The site on this Ruminococcus YabP family protein is mostly β-strand and loop, with hydrophobic side chains lying among charges of both signs. A binder has to cover the nonpolar patches while finding partners for the charged groups and exposed backbone beside them. The binder here is a 114-residue nanobody (VHH), numbered sequentially rather than by an antibody scheme. All structures and effects are computed predictions about the interface, not measurements.

Target sequence: MDFCSLSTTLHIVENRDVLVENCRRILELNDVLVRLRTGRLSIQIWGQGLTVTDLNAGGVRVSGEIRNVELTPVGA

Starting nanobody: QVQLVESGGGLVQVGGSLRLSCVVSGSYFSDADIGWYRQAPGKRREMVADIYDDDEIVYAGSVKGRFTISRDNAKKTSYLQMNNVKPEDTGVYYCRLYDGDSYWGQGTQVTVSS

Here is the predicted structure of the unmutated complex.
Amino acid sequence: MDFCSLSTTLHIVENRDVLVENCRRILELNDVLVRLRTGRLSIQIWGQGLTVTDLNAGGVRVSGEIRNVELTPVGA
Amino acid sequence: QVQLVESGGGLVQVGGSLRLSCVVSGSYFSDADIGWYRQAPGKRREMVADIYDDDEIVYAGSVKGRFTISRDNAKKTSYLQMNNVKPEDTGVYYCRLYDGDSYWGQGTQVTVSS
């Protein structure tokens, strides 16, 4: 399945949650860094106490103390 | 119709080992990503380990070094080897297949006792 044509939507809830719709792949996961890949973006989420849980409808939720969210276009 | 059936759950002593299996039918298994999630009562379904269609693997930090995910494409089966288990590993373990849509099994209970 090719997800490159789908838009990526992020919802940031205070400094506690980042909800990523249509997440293709988790690249790295530990308590201070979560790296995600969507069809069009590489997303780095920095913080403390980070965990990843399932979102309904094919997304992921990154929870903890969120400090930075960095977005990098794939292939740029 | 895609179906996932987990098995291998049960009671295991702290520090012990357990191997979970997830048998998949009705899909092109080798082109899909496979994940294991776990859920304790009152909590969200937490990611444990993913193995992707190119065999790259990611673990949650809480299980890295203790759990091993693998897949056997010929048997359309994923395995989760759980070593040195801890009380916090208790929960219902779900297999997830992702091919653009997510499919889940019914779950298998793992209970870690002292």
């Amino acid at each position: 399945m090719d997800f490159c044509s789908l838009s990526t939507t992020l919802h940031i809830v205070e400094n506690r949650d980042v909800l990523v719709e249509n997440c293709r792949r988790i690249l790295e996961l530990n308590d201070v860094l979560v790296r995600l890949r969507t069809g069009r973006l590489s997303i780095q989420i920095w913080g403390q106490g980070l965990t990843v849980t399932d979102l309904n409808a094919g997304g992921v939720r990154v929870s903890g103390e969120i400090r930075n969210v960095e977005l990098t276009p794939v292939g740029a | 119709q895609v179906q996932l059936v987990e098995s291998g759950g049960g009671l295991v002593q702290v520090g012990g080992s357990l191997r979970l299996s997830c048998v998949v039918s009705g899909s092109y298994f080798s082109d899909a990503d496979i994940g294991w999630y776990r859920q304790a009562p009152g909590k969200r379904r937490e990611m444990v380990a993913d193995i992707y269609d190119d065999d790259e693997i990611v673990y949650a930090g809480s299980v890295k070094g203790r759990f091993t995910i693998s897949r056997d494409n010929a048997k359309k089966t994923s395995y989760l080897q759980m070593n040195n288990v801890k009380p916090e590993d208790t929960g219902v373990y779900y297999c997830r297949l992702y091919d653009g849509d997510s499919y889940w099994g019914q779950g298998t209970q793992v209970t870690v006792s002292s």

In the starting model, the nanobody's framework lies along the target's Val52, Thr53 and Asp54, its CDR2 loop meets the target's Arg25 to Leu27, and CDR3 reaches the target's Phe3. Each mutant is built on the running best and compared with it. Mutations always refer to the binder.

## Mutant 1: V58L

Val58, in CDR2, rests against the target's Ile26 and Leu27. Lengthening it to leucine is predicted to impair binding severely. No reliable complex emerges, so there are no new contacts to read. Leucine is also hydrophobic but branches farther from the backbone, which suggests that shape matters here.

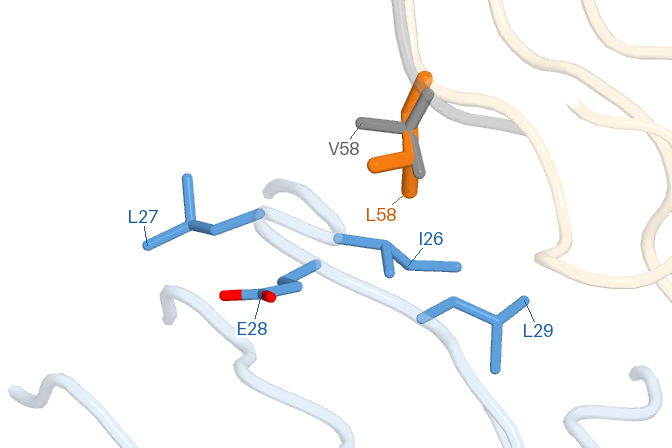
V58L beside the target's Ile26 to Leu29, with the old side chain in gray, the new one in orange and target residues in blue. The close-ups each come from a single predicted structure, whose polar contacts are dashed; some don't hold up in repeat predictions, and the text doesn't count them.

## Mutant 2: Y52H and G100P

Tyr52, in CDR2, lies against the target's Arg25 and hydrogen-bonds to the backbone of its Ile26, while Gly100 in CDR3 grazes the target's Met1. The predicted effect is positive, and this mutant becomes the running best.

His52 keeps the tyrosine's interactions with a smaller ring, and Pro100 has no consistent partner. The binder's Asp33 replaces its Asp54 in a salt bridge to the target's Arg25, and Val58 reaches the target's Leu29. A closer fit at 52 or a stiffer CDR3 could be responsible.

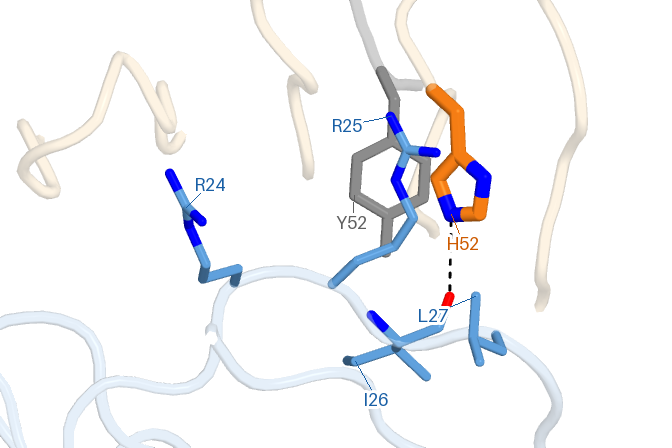
Y52H with the target's Arg24, Arg25, Ile26 and Leu27.

## Mutant 3: D50Y

Asp50, in CDR2, only brushes the target's Ile26. With tyrosine here, the nanobody is much less likely to bind, by the model. The ring does settle against Ile26, but the binder moves: Asp33 gives up the target's Arg25 to the binder's Asp54, and Tyr37 and Arg44 lose contact with the target's Asp54 and Arg61, respectively. The added bulk probably displaces the wider interface.

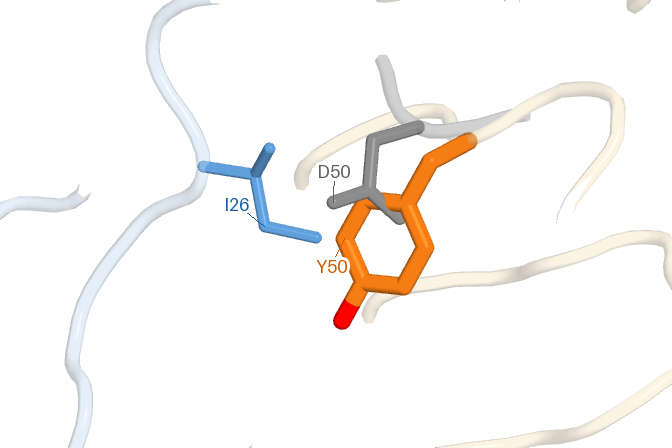
D50Y next to the target's Ile26.

## Mutant 4: D50N and D53S

Both mutations remove a negative charge from CDR2, where Asp50 skims the target's Ile26 and Asp53 forms a salt bridge with its Arg25. The pair underperforms in silico. Asn50 stays marginal, and Ser53 offers Arg25 only a neutral hydrogen bond. Losing the ion pair plausibly outweighs new bonds between the binder's Arg45 and the target's Asp54, though Asn50 may share the blame.

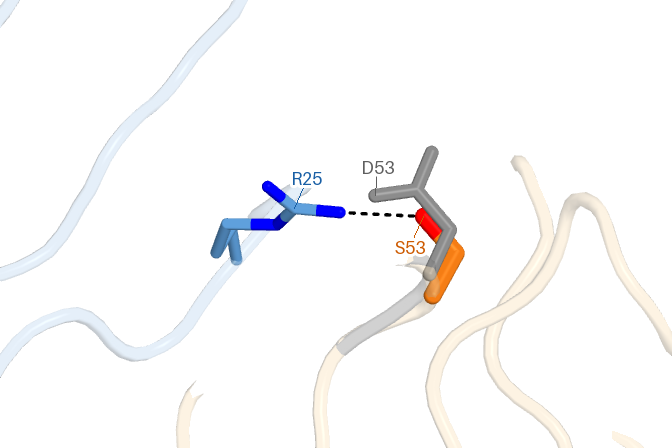
D53S facing the target's Arg25.

## Mutant 5: H52D and P100W

His52 contacts the target's Arg25 and the backbone of its Ile26, whereas Pro100 has no regular partner. These mutations are expected to reduce affinity sharply, and the model cannot place the binder with confidence. Aspartate might complement Arg25 in charge, but it lacks a ring to lay against it, and tryptophan adds considerable bulk to CDR3. Either could be the cause.

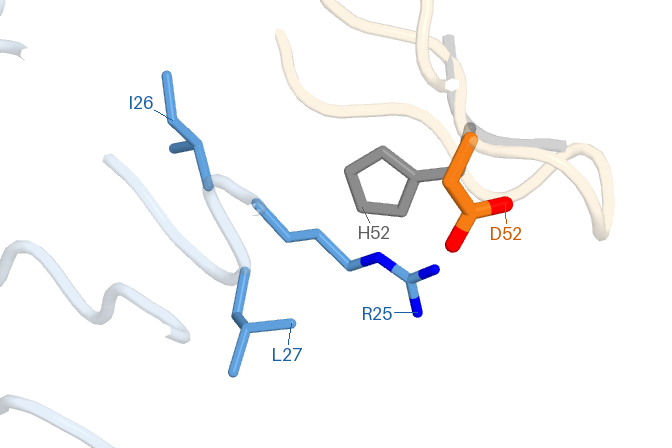
H52D near the target's Arg25, Ile26 and Leu27.

## Mutant 6: V58F and Y98F

Val58 now sits against the target's Ile26, Glu28 and Leu29, and Tyr98 in CDR3 lightly contacts its Cys23 and Arg24. The predicted effect is strongly negative, with no dependable binding geometry. As with leucine, poor fit at 58 is a reasonable suspect, although the lost hydroxyl at 98 is not tested separately.

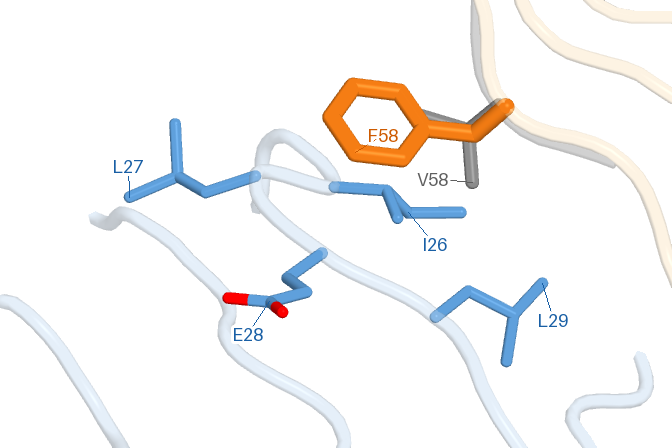
V58F against the target's Ile26 to Leu29.

## Mutant 7: V58Y and S102L

Tyrosine replaces Val58 beside the target's Ile26, Glu28 and Leu29, and leucine replaces Ser102, a CDR3 residue that just reaches the target's Gly58. By the model, this mutant is far less likely to bind. Its placement is uncertain, and since both side chains grow, crowding is possible at either position.

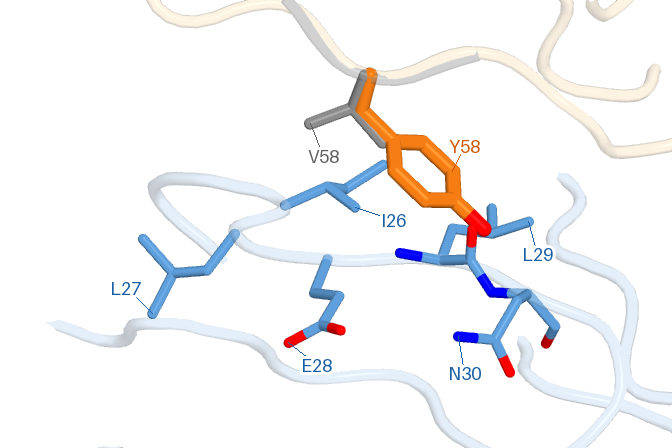
V58Y, laid onto the earlier design's pose, with the target's Ile26 to Asn30.

## Mutant 8: D33Q and S102D

Asp33, in CDR1, makes a salt bridge to the target's Arg25, and Ser102 is in faint contact with the target's Gly58. The combination is predicted to impair binding greatly.

Gln33 and Asp102 hydrogen-bond to the target backbone at Arg24 and Ala57, respectively, and the binder's Asp54 picks up Arg25. However, the nanobody is repositioned, bringing its Arg96 near the target's Arg24. Repulsion between these arginines and the loss of Asp33's charge may both contribute.

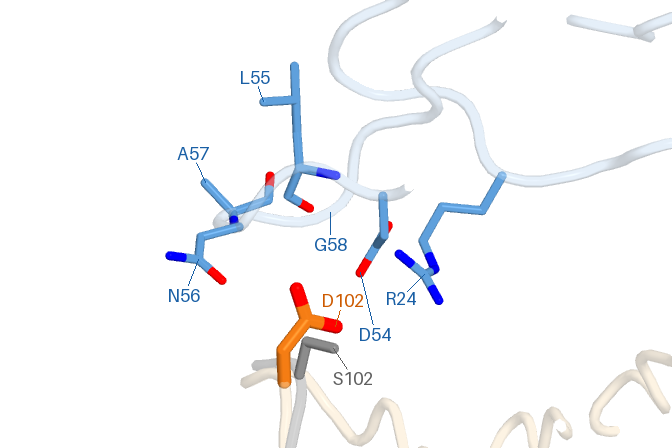
S102D, with the old binder laid onto the new pose, near the target's Arg24 and Asp54 to Gly58.

## Mutant 9: V58S and Y59G

Val58 covers the target's Ile26, Glu28 and Leu29, and its neighbor Tyr59 grazes Leu29. Trimming both is expected to reduce affinity substantially, and no credible complex is found. Serine offers little nonpolar surface and glycine may loosen the strand, but the two effects cannot be separated.

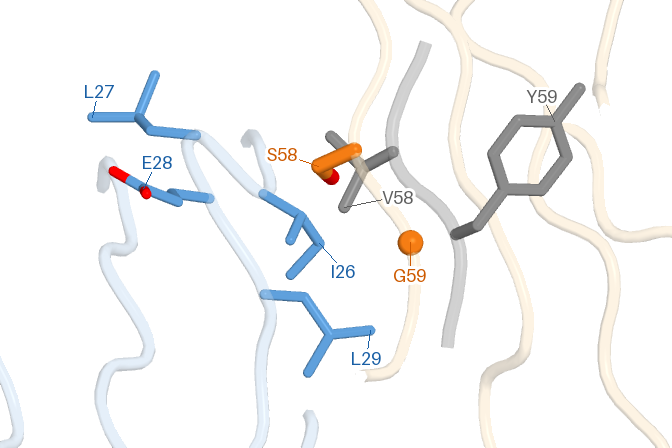
V58S and Y59G opposite the target's Ile26 to Leu29.

## Mutant 10: V58I

Isoleucine adds one carbon to Val58, which contacts the target's Ile26, Glu28 and Leu29. Predicted binding is essentially unchanged, and the running best keeps valine. Ile58 retains the target's Ile26 and Leu29 and trades Glu28 for Leu27. Unlike leucine, isoleucine shares valine's branch at the β-carbon, so this position appears to favor a compact, β-branched hydrophobic residue.

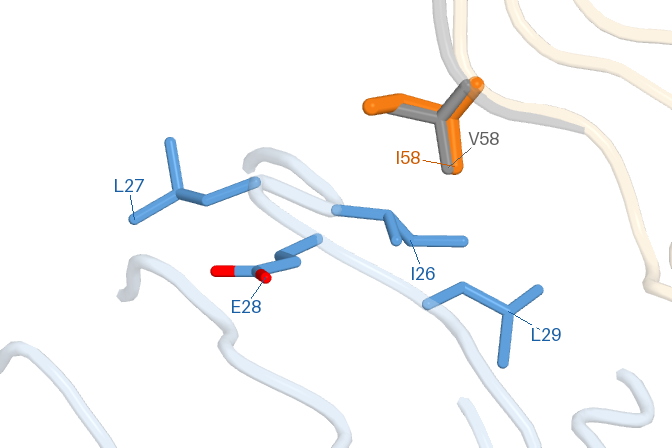
V58I alongside the target's Ile26 to Leu29.

## Mutant 11: D50N and Y59D

Asp50 and Tyr59 make only glancing contact with the target's Ile26 and Leu29, respectively. The mutant underperforms badly in silico. Both new residues remain just as peripheral, and the binder's Arg45 even gains a salt bridge to the target's Asp54, so the contacts do not explain the loss.

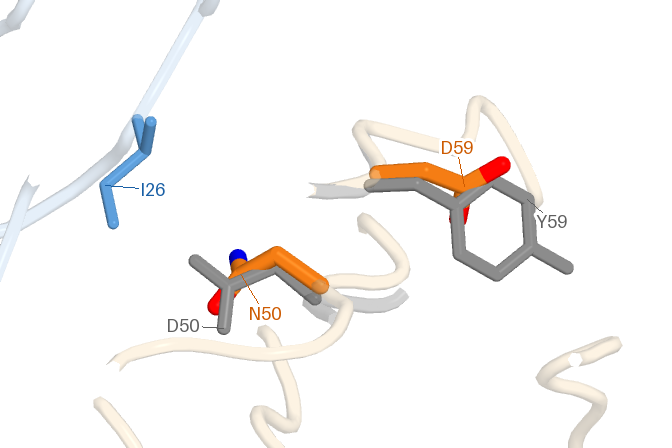
D50N and Y59D, shown with the target's Ile26.

## Mutant 12: A32S and S102G

Ala32, in CDR1, has no persistent contact with the target, and Ser102 skims the target's Gly58. Together, the mutations are expected to enhance affinity greatly, and both enter the running best.

Ser32 also lacks a partner, and Gly102 only brushes the target's Ala57 and Gly58. The gains are in the framework: Tyr37 meets the target's Thr53, and Arg45 adds a salt bridge and a backbone hydrogen bond to the target's Asp54. Glycine may let the nanobody seat more closely, but Ser32 could also contribute. The Arg45 bonds are unlikely to be the whole explanation, since mutant 4 gains them too.

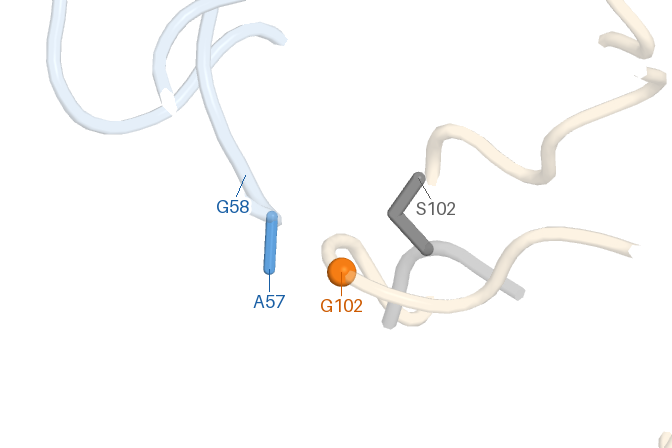
S102G beside the target's Ala57 and Gly58.

## Mutant 13: V58L and R96L

Val58 still contacts the target's Ile26, Glu28 and Leu29, while Arg96 in CDR3 hydrogen-bonds to the backbone of the target's Gly59. The predicted effect is large and negative. Leu58 touches the target's Ile26, Leu27 and Glu28 but misses Leu29, and Leu96 has no stable partner. Hydrogen bonds from Arg45 to the target's Asp54 and from Trp104 to its Ala57 backbone also disappear. Poor fit at 58 and lost polar anchoring at 96 may both matter.

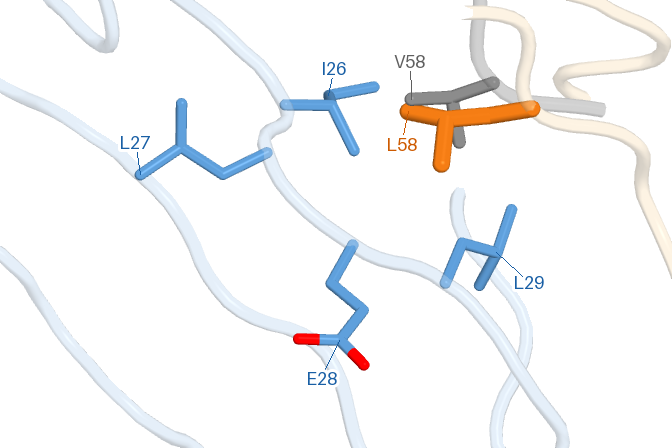
V58L with the target's Ile26, Leu27, Glu28 and Leu29.

## Mutant 14: D101N

Asp101, in CDR3, lies against the target's Gly58 and hydrogen-bonds to the backbone of its Gly59. The neutral amide outperforms the acid in silico and is carried into the running best. Asn101 only grazes the target's Met1 and Ala57, while His52 gains contact with the target's Leu27. Local contacts do not account for the improvement, although removing the charge may free neighboring Arg96 to engage the target backbone.

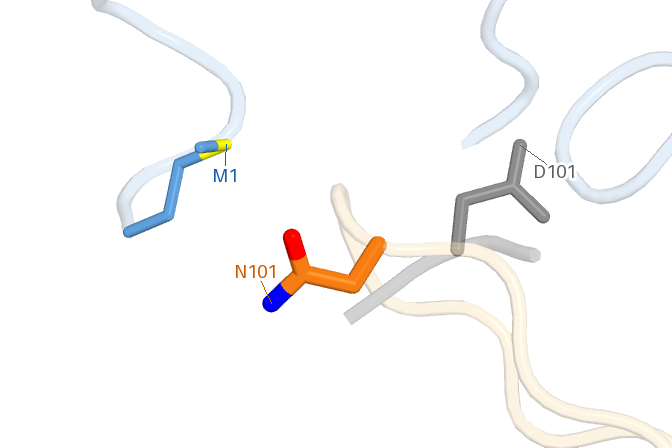
D101N, with the old binder laid onto the new pose, near the target's Met1.

## Mutant 15: D33W and D99L

Asp33 pairs with the target's Arg25, and Asp99 in CDR3 makes slight contact with the target's Phe3. Making both hydrophobic is predicted to impair binding heavily, and the complex is no longer modelled with confidence. As in mutant 8, losing the acid at 33 is a plausible cause, but neither mutant isolates it.

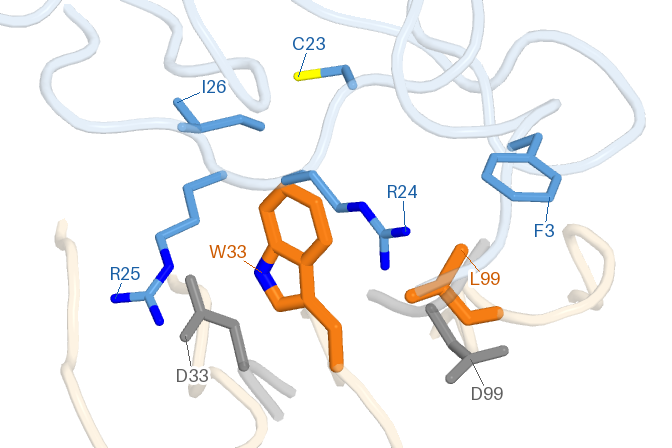
D33W and D99L with the target's Phe3 and Cys23 to Ile26.

## Mutant 16: H52Y

This mutation restores the starting tyrosine in place of His52, which contacts the target's Arg25 and Leu27 and hydrogen-bonds to its Ile26 backbone. The result is much less likely to bind, by the model.

Tyr52 keeps the Arg25 and Ile26 interactions but loses Leu27. The binder's Asp54 gains the target's Arg25 and Pro100 gains its Leu6, yet Val58 leaves the target's Glu28, and Arg96 and Trp104 lose hydrogen bonds to its Gly58 and Ala57 backbone. The larger ring seems to disturb the fit as far away as CDR3, which supports a role for histidine in mutant 2.

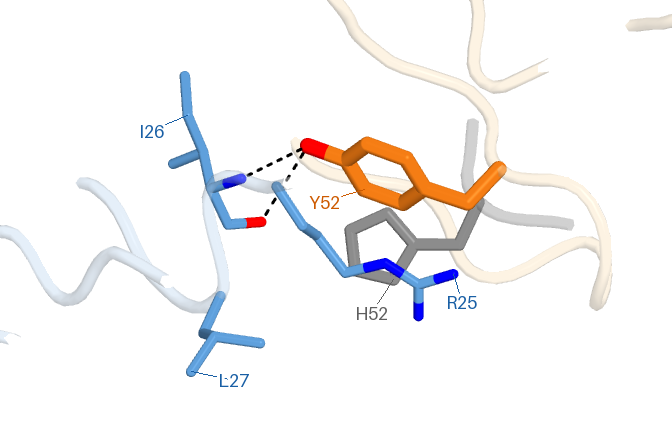
H52Y beside the target's Arg25, Ile26 and Leu27.

## Mutant 17: Y98M and P100I

In the running best, Tyr98 rests on the target's Cys23 and Arg24, and Pro100 covers its Met1, Asp2 and Phe3. A steep reduction in affinity is expected from this pair. Met98 moves to the target's Ile26 and Ile100 to its Leu6, while Arg96 and Trp104 lose hydrogen bonds to the target backbone at Ala57 and, for Arg96, Gly58. One or both of the original rings probably help hold CDR3 in shape.

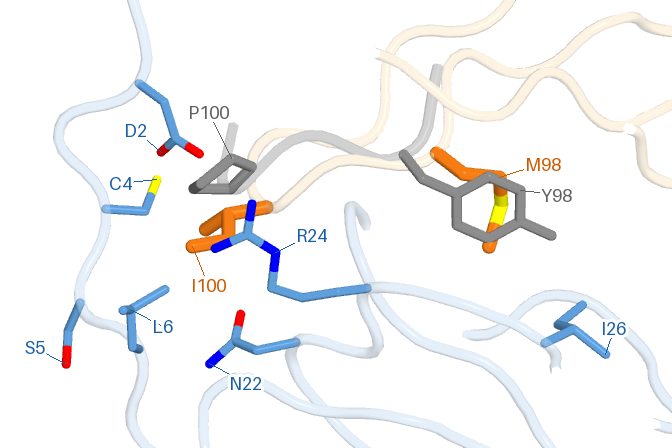
Y98M and P100I among target residues including Asp2, Leu6, Arg24 and Ile26.

## Mutant 18: R96L

Arg96 now hydrogen-bonds to the target backbone at Ala57, Gly58 and Gly59. Leucine underperforms by a wide margin in silico. It contacts the target's Arg24, Tyr37 gains a hydrogen bond to that residue, and Val58 reaches the target's Leu27. However, Arg45 loses a hydrogen bond to the target's Asp54, and Pro100 leaves the target's Met1 and Asp2. Leucine cannot replace arginine's hydrogen-bond donors, which likely anchor CDR3.

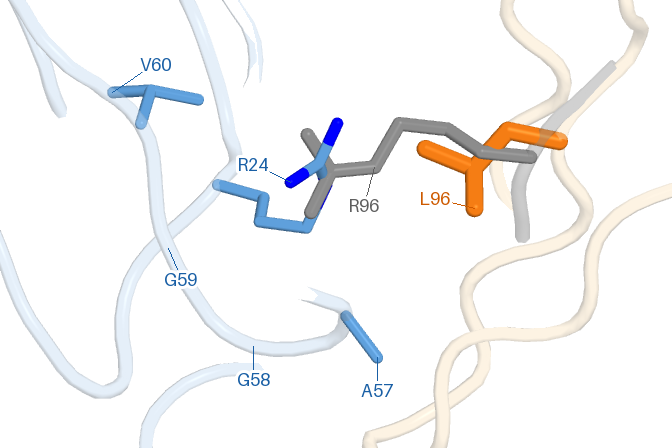
R96L with the target's Arg24 and Ala57 to Val60.

## The final design and what the target favors

The overall best is mutant 14, which carries A32S, Y52H, G100P, D101N and S102G. Its interface is confidently modelled, and it is much more likely to bind than the starting nanobody, by the model.

Final nanobody: QVQLVESGGGLVQVGGSLRLSCVVSGSYFSDSDIGWYRQAPGKRREMVADIHDDDEIVYAGSVKGRFTISRDNAKKTSYLQMNNVKPEDTGVYYCRLYDPNGYWGQGTQVTVSS

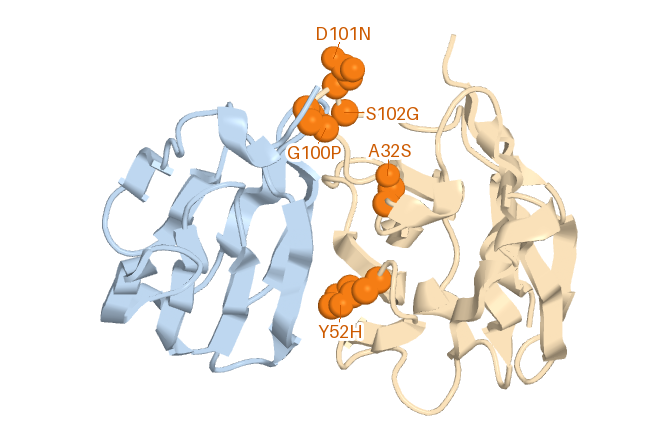
The final complex, with the target in pale blue, the binder in pale orange and side chains that differ from the start as orange spheres.

Along the target's Arg25 to Leu29 strand, the predictions favor fit over size. Binder position 52 prefers histidine to tyrosine, and position 58 takes valine or isoleucine. Acids at 33 and 53 pair with the target's Arg25, although neither is tested alone.

At the target's Ala57 to Gly59 loop, the predictions favor hydrogen bonds to the backbone from the binder's Arg96 and Trp104, with neutral Asn101 nearby. Tyr98 covers the target's Cys23 and Arg24, and Pro100 its N-terminus. These two residues, like Ser32 and Gly102, are supported only by paired mutations.

The binder's framework carries the rest, though Trp104 and the following residues are never varied. Tyr37, Arg44 and Arg45 line the target's Thr53 and Asp54, and Met47 contacts its Ile26, Leu29 and Val52. Arg45 and Met47 also pair backbone to backbone with the target.

The predictions argue against tyrosine at 50 or 52, leucine at 58 or 96 and, less directly, aromatic rings at 58 or removal of the acids facing the target's Arg25. A new local contact is rarely favored when it unseats the interactions around it.